Side-chain preferences of an antibody Fv modelled against McjB

The target is the microcin J25-processing protein McjB C-terminal domain-containing protein from Caldicellulosiruptor, possibly one domain of it: MIMGIFYILVLYKFANLQKVVEYIKRKSKKNKELTDIIQVAEKCCKIIDNNFIFEKLKLTCLKRSLILFYLCSNYKGKVSLVIGFRCEKTENHKKILGHAWIEIDDIPMFERGNVQQIYKKAYIYTI

The starting binder is an antibody Fv, with heavy (HC) and light (LC) variable domains: VH: QVQLVESGGVVVQPGGSLRLSCAASGFTFSDYFMHWVRQAPGKGLEWVSLILNGGDDTHYSDSVKGRFTISRDNSKNSLYLQMNSLRTEDTALYYCAKFSLPDPENNYIDAWGQGTLVTVSS VL: QSVLTQPPSASGTPGQRVTISCSGSSAILGYRGVNWYQHLPGTAPKLLIYSNDKRPSGVPDRFSGSKSGTSASLAISGLQSEDEADYYCAAPDPKVSEVFGGGTKLTVL

This is the structural model for those sequences.
């Protein structure tokens, strides 16, 4: 588990998002119930969402979501990595801001806000 | 296997209009942001426009804002550029370009077409 | 008017190592990965380097990239006649566009 997390972060750093999501799909066993997956993922969030640990590991919303996507990938139901974008206007220009999260059975998980209302989905990878 | 084929470039007079098309194949078109990029004779590459994968969000360089409209039809795997109020400065080879998968941290153009030549002259 | 600055030309002889620089503001290069494109006249542009130093499949390892602060560099070792082309650095800017450098024409003598 910890070794797999390290590998997907290294794979993302030296390759790209596509290679990481394909790796996670290949390793998915789809043999766990929802409660098992949530227990593991919640324990991981308590650790990695600590501000000191998050900054020390140089995590981002994408890297956090890849970790969670990996940990939930053994769920027998539907797990998706979702990347969404929103436009934010400033006085002189507009920005496009990205966010990544996971959905389990089409429900956003481990997020504090209403990400489906805030962001337009641009990419959904489902296992 | 990824292919992008532009068409519609012709000679047109200043003030005229023209619609460019790009046919995409070899990838899931609706997953990707798409760009138009142009190169004027003797000049470098200039980004023109971006459309996000759903088609509702569009962005333009200042040089073409208000005159050009990017659009896509995901059911036809097609990207379009409607060009109005054309100027001699718009003379260029226009490329259709595919972004990598949308990634909040890193993006790049991973495939280009051969381009279609637009000439705006009297 | 390009926010990324490249030398307009570079040259070398076969077998040499050539570097092409790209500089810009910290707003562009301080936060974003630099991409490099090769453009042979009469062909489509081609991705050489993405995210500062990564090579896509099919790009020879004699092409390498680096970035330090607000400066990026493309290096070509073992220069070959087919490397004669235009080279562009690029980066995403806050408007989600690609910002291109002015391009460098590489001549192989």
């Amino acid at each position: 588990m910890i070794m797999g997390i390290f590998y997907i972060l290294v794979l993302y750093k030296f390759a790209n998002l596509q290679k990481v999501v394909e790796y996670i799909k290949r390793k998915s066993k789809k043999n766990k119930e929802l409660t098992d997956i949530i227990q593991v993922a919640e324990k991981c969030c308590k650790i990695i969402d600590n501000n000191f640990i998050f900054e020390k590991l140089k995590l981002t919303c994408l890297k956090r979501s890849l970790i969670l996507f990996y940990l939930c990938s053994n769920y027998k139901g539907k797990v998706s990595l979702v990347i969404g974008f929103r436009c934010e206007k400033t006085e002189n220009h507009k920005k496009i801001l990205g966010h990544a999260w996971i959905e389990i059975d089409d429900i956003p998980m481990f997020e504090r806000g209403n990400v489906q209302q805030i962001y337009k989905k641009a990419y959904i990878y489902t296992i | 296997q990824v292919q992008l084929v532009e068409s519609g470039g012709v000679v047109v007079q200043p003030g005229g209009s023209l619609r460019l098309s790009c046919a995409a194949s070899g990838f899931t078109f609706s997953d990707y942001f798409m760009h138009w990029v142009r190169q004027a004779p003797g000049k470098g590459l200039e980004w023109v426009s971006l459309i996000l994968n759903g088609g509702d969000d569009t962005h333009y360089s200042d040089s073409v804002k208000g005159r050009f409209t990017i659009s896509r039809d995901n059911s036809k795997n097609s990207l379009y550029l409607q060009m109005n109020s054309l100027r001699t400065e718009d003379t260029a080879l226009y490329y259709c370009a595919k972004f990598s998968l949308p990634d909040p941290e890193n993006n790049y153009i991973d495939a280009w077409g051969q381009g279609t030549l637009v000439t705006v002259s009297s | 008017q390009s926010v990324l600055t490249q030398p307009p030309s570079a040259s070398g002889t076969p077998g040499q190592r050539v570097t092409i620089s790209c500089s810009g503001s910290s707003a562009i290069l301080g936060y974003r990965g630099v991409n490099w494109y090769q453009h042979l006249p009469g062909t489509a542009p081609k991705l050489l380097i993405y995210s500062n130093d990564k090579r896509p499949s099919g790009v020879p390892d004699r092409f390498s990239g680096s970035k330090s602060g607000t400066s990026a560099s493309l290096a070509i070792s073992g220069l070959q006649s087919e490397d004669e082309a235009d080279y562009y650095c690029a980066a995403p800017d806050p408007k989600v566009s690609e910002v291109f450098g002015g391009g460098t024409k590489l001549t192989v003598l």

The site spans target helices bearing Tyr12, Lys13, Phe14, Leu62 and Lys63, and strands bearing Phe85, Ile96, Lys120, Ala122 and Tyr123. Numbering is sequential along each chain, and residues without an HC or LC label are the target's. All structures and binding outcomes here come from a prediction model rather than from measurement.

The first trial puts tyrosine in place of HC Phe33, which lies against Phe85, and leucine in place of HC Asp57, which forms a salt bridge with Lys120. Predicted binding is reduced, and the variant cannot be placed reliably. Removing the charge pair or burying a hydroxyl could be responsible. The starting design remains the running best.

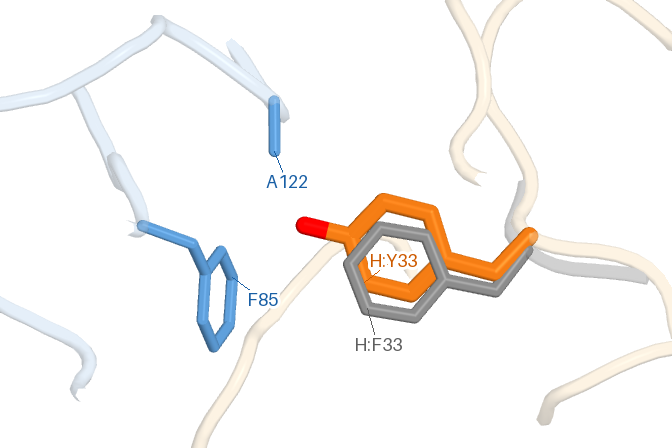
Tyrosine in place of HC Phe33, overlaid on the earlier pose near Phe85 and Ala122, with the old side chain gray, the new orange and target residues blue. Dashes in these pictures mark polar contacts in a single prediction; the text goes by what most predictions agree on, which may be fewer bonds.

The second trial places phenylalanine at LC Asp53, which has no steady contact, and asparagine at LC Lys54, which touches Phe14 and hydrogen-bonds to the backbone of Lys13 and Ala15. Computed binding goes up, making this the running best. LC Phe53 rests against Lys13 and Phe14, LC Asn54 only grazes the target, and framework LC Tyr50 now bonds to the Ala15 backbone. The added nonpolar contact plausibly helps, though neither swap is tested alone.

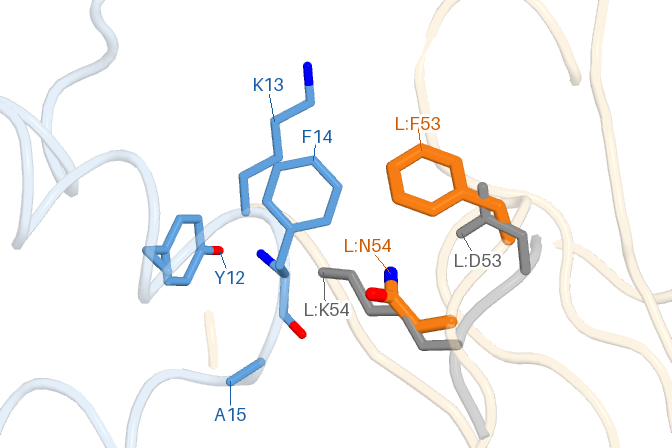
Phenylalanine at LC 53 and asparagine at LC 54, beside Tyr12, Lys13, Phe14 and Ala15.

Glutamine in place of HC Phe99 and methionine in place of HC Asn107 next alter CDR-H3 residues that lack steady target contact. The variant outperforms the running best in silico and succeeds it. Neither new side chain engages the target, but HC Pro102 gains Tyr123, HC Pro104 trades Leu62 for Phe85, and LC Tyr50 bonds to Asn16. The benefit may come indirectly, through loop shape.

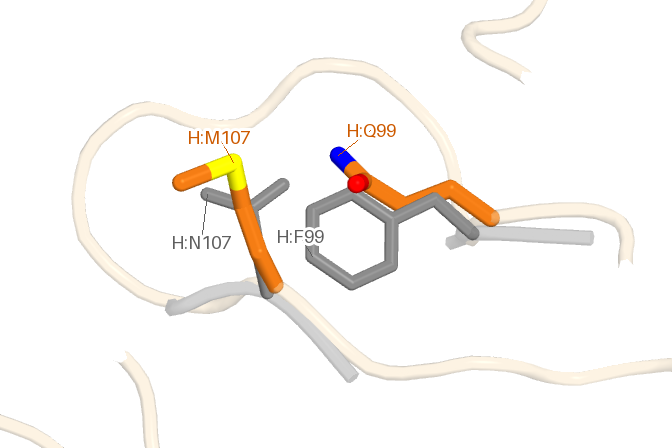
Glutamine at HC 99 and methionine at HC 107, with no target residue close enough to draw.

The fourth trial puts glutamate in place of HC Leu101, which contacts Gln18 and Tyr123. Predicted binding is greatly reduced, so leucine stays. The glutamate hydrogen-bonds to the Gln18 backbone but leaves Tyr123. That bond probably cannot repay the lost nonpolar contact and the cost of drawing a charge out of water.

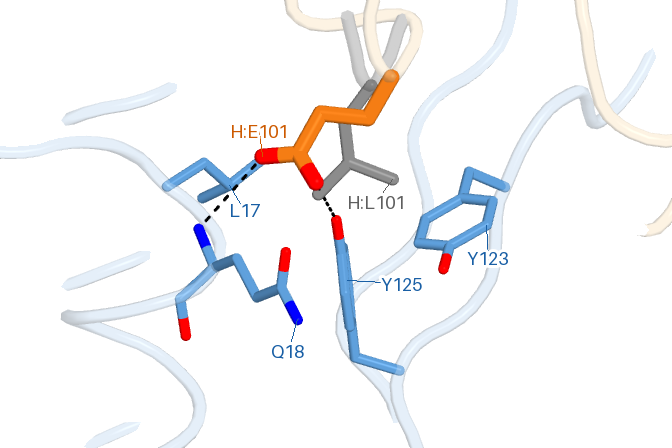
Glutamate at HC 101 among Leu17, Gln18, Tyr123 and Tyr125.

Lysine is then tried in place of HC Asn53, which hydrogen-bonds to the Ala122 backbone, with asparagine in place of HC Asp103, which bonds to Tyr12. Computed binding goes down sharply, and both swaps are dropped. No dependable pose emerges, so disruption of either bond is only a conjecture.

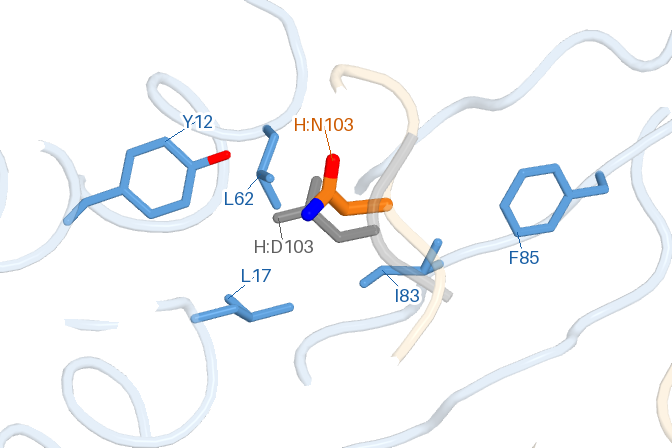
Asparagine at HC 103, with Tyr12, Leu17, Leu62, Ile83 and Phe85.

The sixth trial puts leucine in place of both HC Asn53, the partner of Ala122, and LC Tyr50, which bonds to Ala15 and Asn16. This variant underperforms badly in silico and is set aside. HC Leu53 still touches Ala122, while LC Leu50 has no steady contact. Leucine side chains cannot hydrogen-bond, which likely matters at one or both positions.

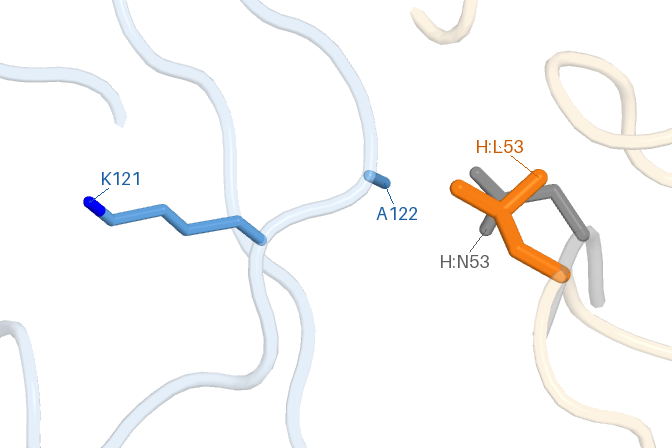
Leucine at HC 53 near Lys121 and Ala122.

Leucine next goes in place of HC Pro102, which meets Phe85, Ala122 and Tyr123, and of LC Lys95, which touches His93. Predicted binding is much reduced, leaving the running best as it was. The complex is too uncertain to yield contacts, although losing proline's rigidity could unsettle CDR-H3.

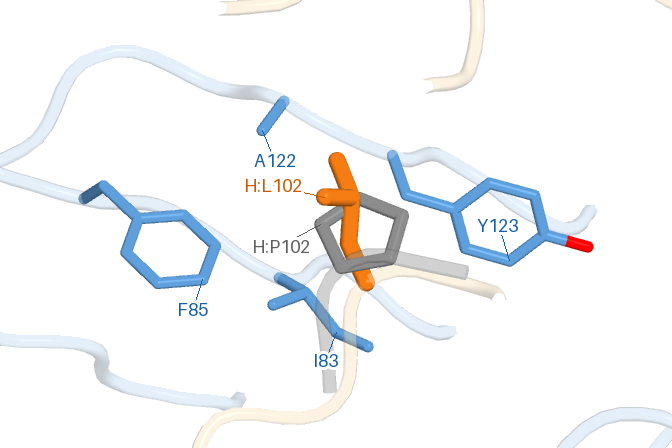
Leucine at HC 102 beside Ile83, Phe85, Ala122 and Tyr123.

The eighth trial combines histidine in place of HC Tyr32, which has no steady contact, with glutamine in place of LC Lys95, still beside His93. Computed binding goes up substantially, and both swaps are carried forward. HC His32 stays off the target, while LC Gln95 touches His93 and the target's own Lys95. Elsewhere, HC Asp31 reaches Tyr123, HC Pro104 returns from Phe85 to Leu62, and HC Leu101 leaves Gln18. Removing a positive charge near target lysines may relieve repulsion, but the histidine could also contribute.

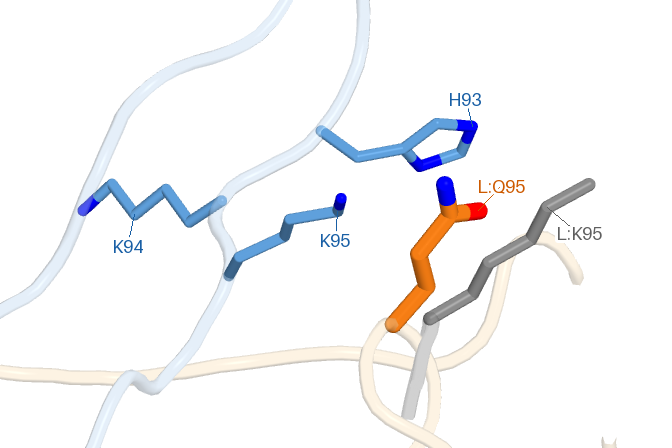
Glutamine at LC 95 beside the target's His93, Lys94 and Lys95.

Methionine in place of HC Asn106, which hydrogen-bonds to Tyr12, is tried alone. Predicted binding is improved, giving a new running best. The methionine lies against Tyr12 and Asn16, HC Met107 reaches Phe85, and HC Lys65 bonds to the Asn92 backbone. A flexible nonpolar side chain apparently suits this aromatic surface better than a small amide does.

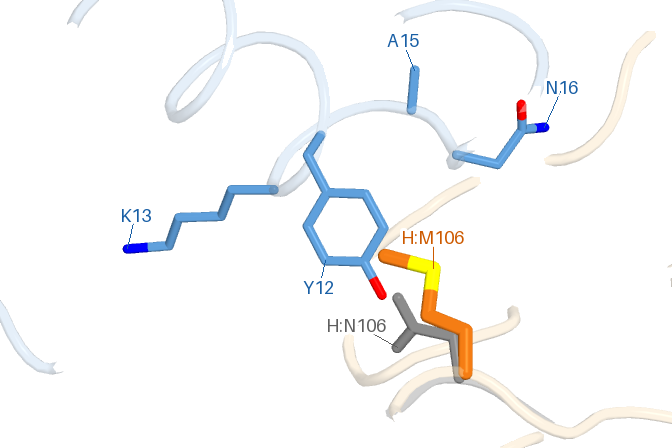
Methionine at HC 106 with Tyr12, Lys13, Ala15 and Asn16.

The tenth trial puts aspartate in place of HC Glu105, which bonds to Thr60, touches Leu62 and pairs with Lys63, and arginine in place of LC Phe53, which covers Lys13 and Phe14. The pair underperforms in silico and is not kept. The shorter acid retains Thr60 and Leu62 but loses the salt bridge, while the arginine brings positive charge close to Lys13. Either electrostatic change could explain the decline.

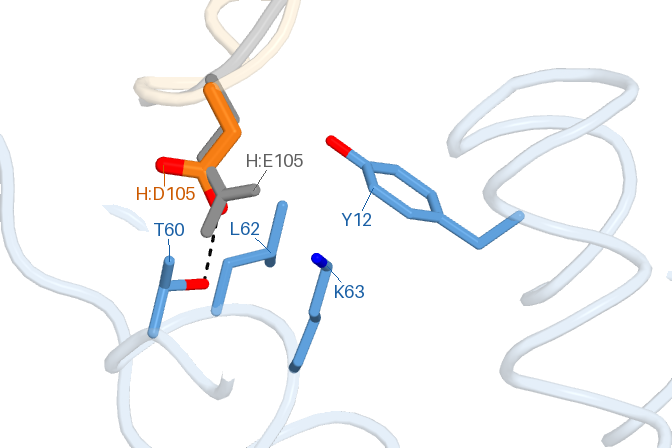
Aspartate at HC 105 near Tyr12, Thr60, Leu62 and Lys63.

Valine is then tried in place of the same HC Glu105, with aspartate in place of HC Thr58, whose backbone bonds to Lys94. Computed binding goes down, and the running best stands. HC Asp58 adds a salt bridge to Lys94, but the valine keeps only Leu62. The new charge pair seemingly fails to offset the loss of Thr60 and Lys63.

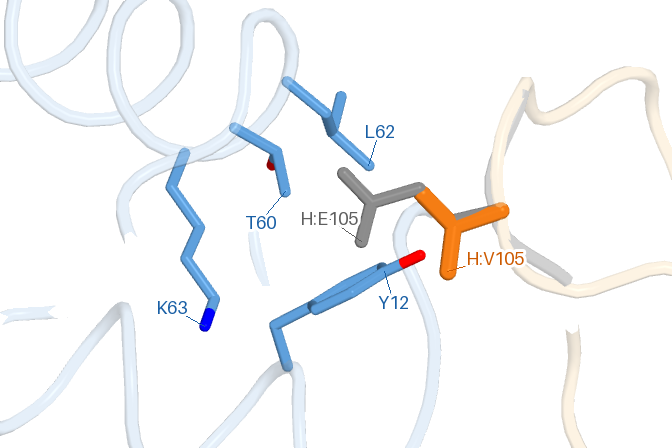
Valine at HC 105 near Tyr12, Thr60, Leu62 and Lys63.

The twelfth trial puts tyrosine in place of HC Leu52, which grazes Phe85 and Ile96, and histidine in place of LC Phe53, against Lys13 and Phe14. Predicted binding is strongly reduced, and neither swap survives. The tyrosine adds no firm contact and the histidine loses its hold, suggesting that LC 53 prefers a nonpolar ring, although the tyrosine may share the blame.

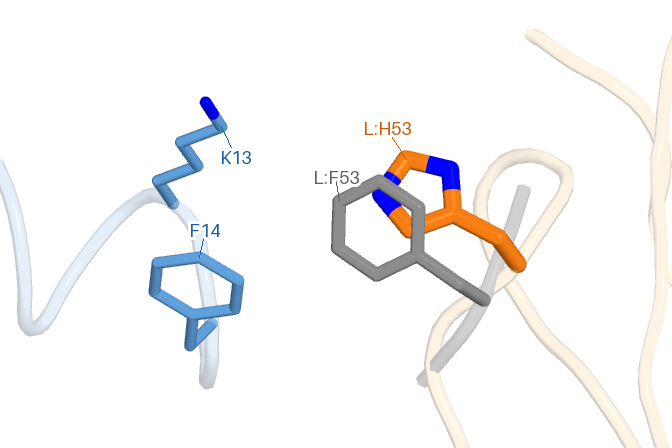
Histidine at LC 53 with Lys13 and Phe14.

Serine in place of HC Leu101, which contacts Tyr123, is next paired with tryptophan in place of HC Pro104, seated among Leu62, Ile83 and Gly98. The variant falls far behind the running best in silico and is discarded. Serine merely brushes Leu17. Tryptophan reaches further, to Cys61, Phe85, His99 and Ala100, but HC Glu105 loses Lys63. The bulky ring may displace the loop, and serine gives up Tyr123.

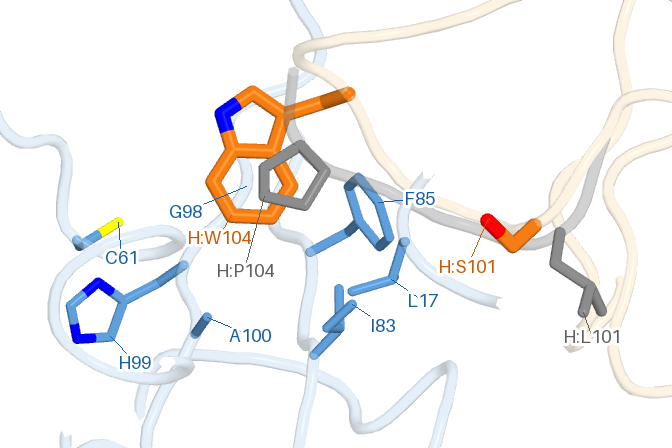
Tryptophan at HC 104 and serine at HC 101, with Leu17, Cys61, Ile83, Phe85, Gly98, His99 and Ala100.

The fourteenth trial puts isoleucine in place of HC Asn53, bonded to Ala122, and tyrosine in place of HC His59, which touches Cys87, Lys94 and Ile96. Computed binding goes down steeply, so both are rejected. Tyrosine keeps the same partners, whereas isoleucine touches Ala122 without bonding, making the missing backbone bond the likelier cause.

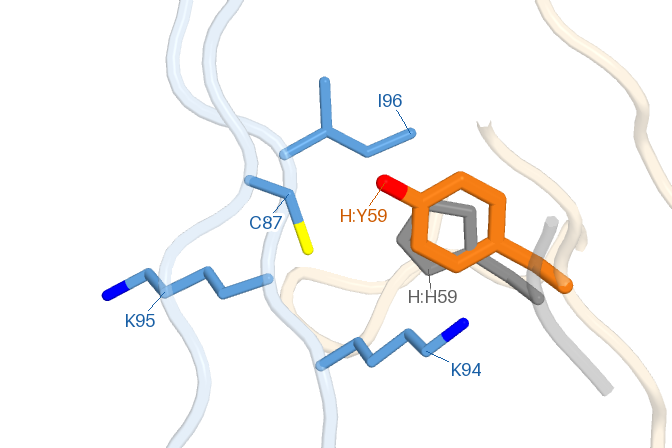
Tyrosine at HC 59 against Cys87, Lys94, Lys95 and Ile96.

Leucine is tried again in place of HC Asn53, removing its bond to Ala122, now with phenylalanine in place of HC Leu101, beside Tyr123. Predicted binding is greatly reduced. The leucine touches Ala122 and the ring meets Leu17 and Tyr123, but HC Asp31 and HC Phe33 lose contacts. The missing bond is again a suspect, so phenylalanine itself cannot be judged.

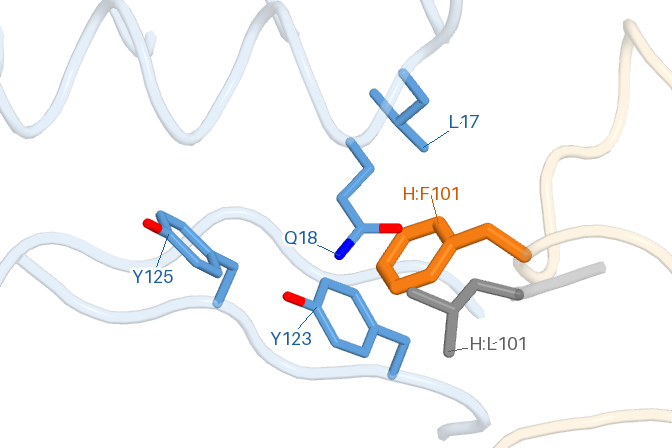
Phenylalanine at HC 101 among Leu17, Gln18, Tyr123 and Tyr125.

The overall best comes from the ninth trial and carries HC His32, Gln99, Met106 and Met107 with LC Phe53, Asn54 and Gln95. It far outperforms the starting design in silico, with a confidently modelled interface: VH: QVQLVESGGVVVQPGGSLRLSCAASGFTFSDHFMHWVRQAPGKGLEWVSLILNGGDDTHYSDSVKGRFTISRDNSKNSLYLQMNSLRTEDTALYYCAKQSLPDPEMMYIDAWGQGTLVTVSS VL: QSVLTQPPSASGTPGQRVTISCSGSSAILGYRGVNWYQHLPGTAPKLLIYSNFNRPSGVPDRFSGSKSGTSASLAISGLQSEDEADYYCAAPDPQVSEVFGGGTKLTVL

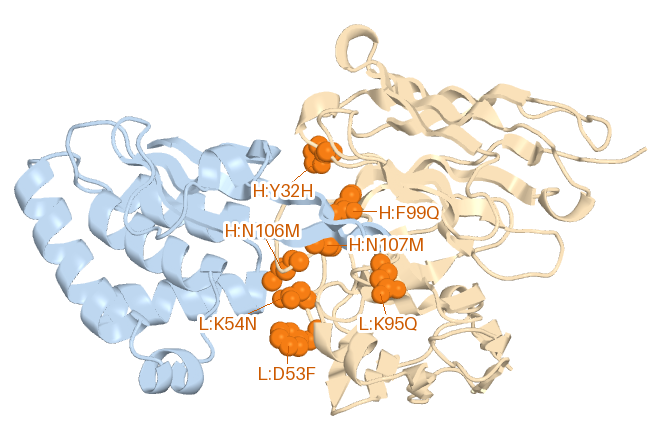
The whole final complex, with the target pale blue, the binder pale orange and side chains that differ from the start as orange spheres.

Against this target, the predictions favor a largely nonpolar CDR-H3: leucine at HC 101 against Tyr123, prolines at HC 102 and 104 against the strands and Leu62, and methionine at HC 106 against Tyr12. They also favor specific polar partners, namely HC Asn53 for the Ala122 backbone, HC Asp103 for Tyr12, HC Glu105 for Thr60 and Lys63, HC Asp56 and Asp57 for Lys120, and LC Tyr50 for Ala15. Phenylalanine suits LC 53, and a neutral amide suits LC 95. They argue against charge at HC 101, nonpolar replacements for HC Asn53, great bulk at HC 104 and positive charge near target lysines. Only the preferences at HC 101 and 106 rest on single swaps; the others are inferred from paired swaps or modelled contacts.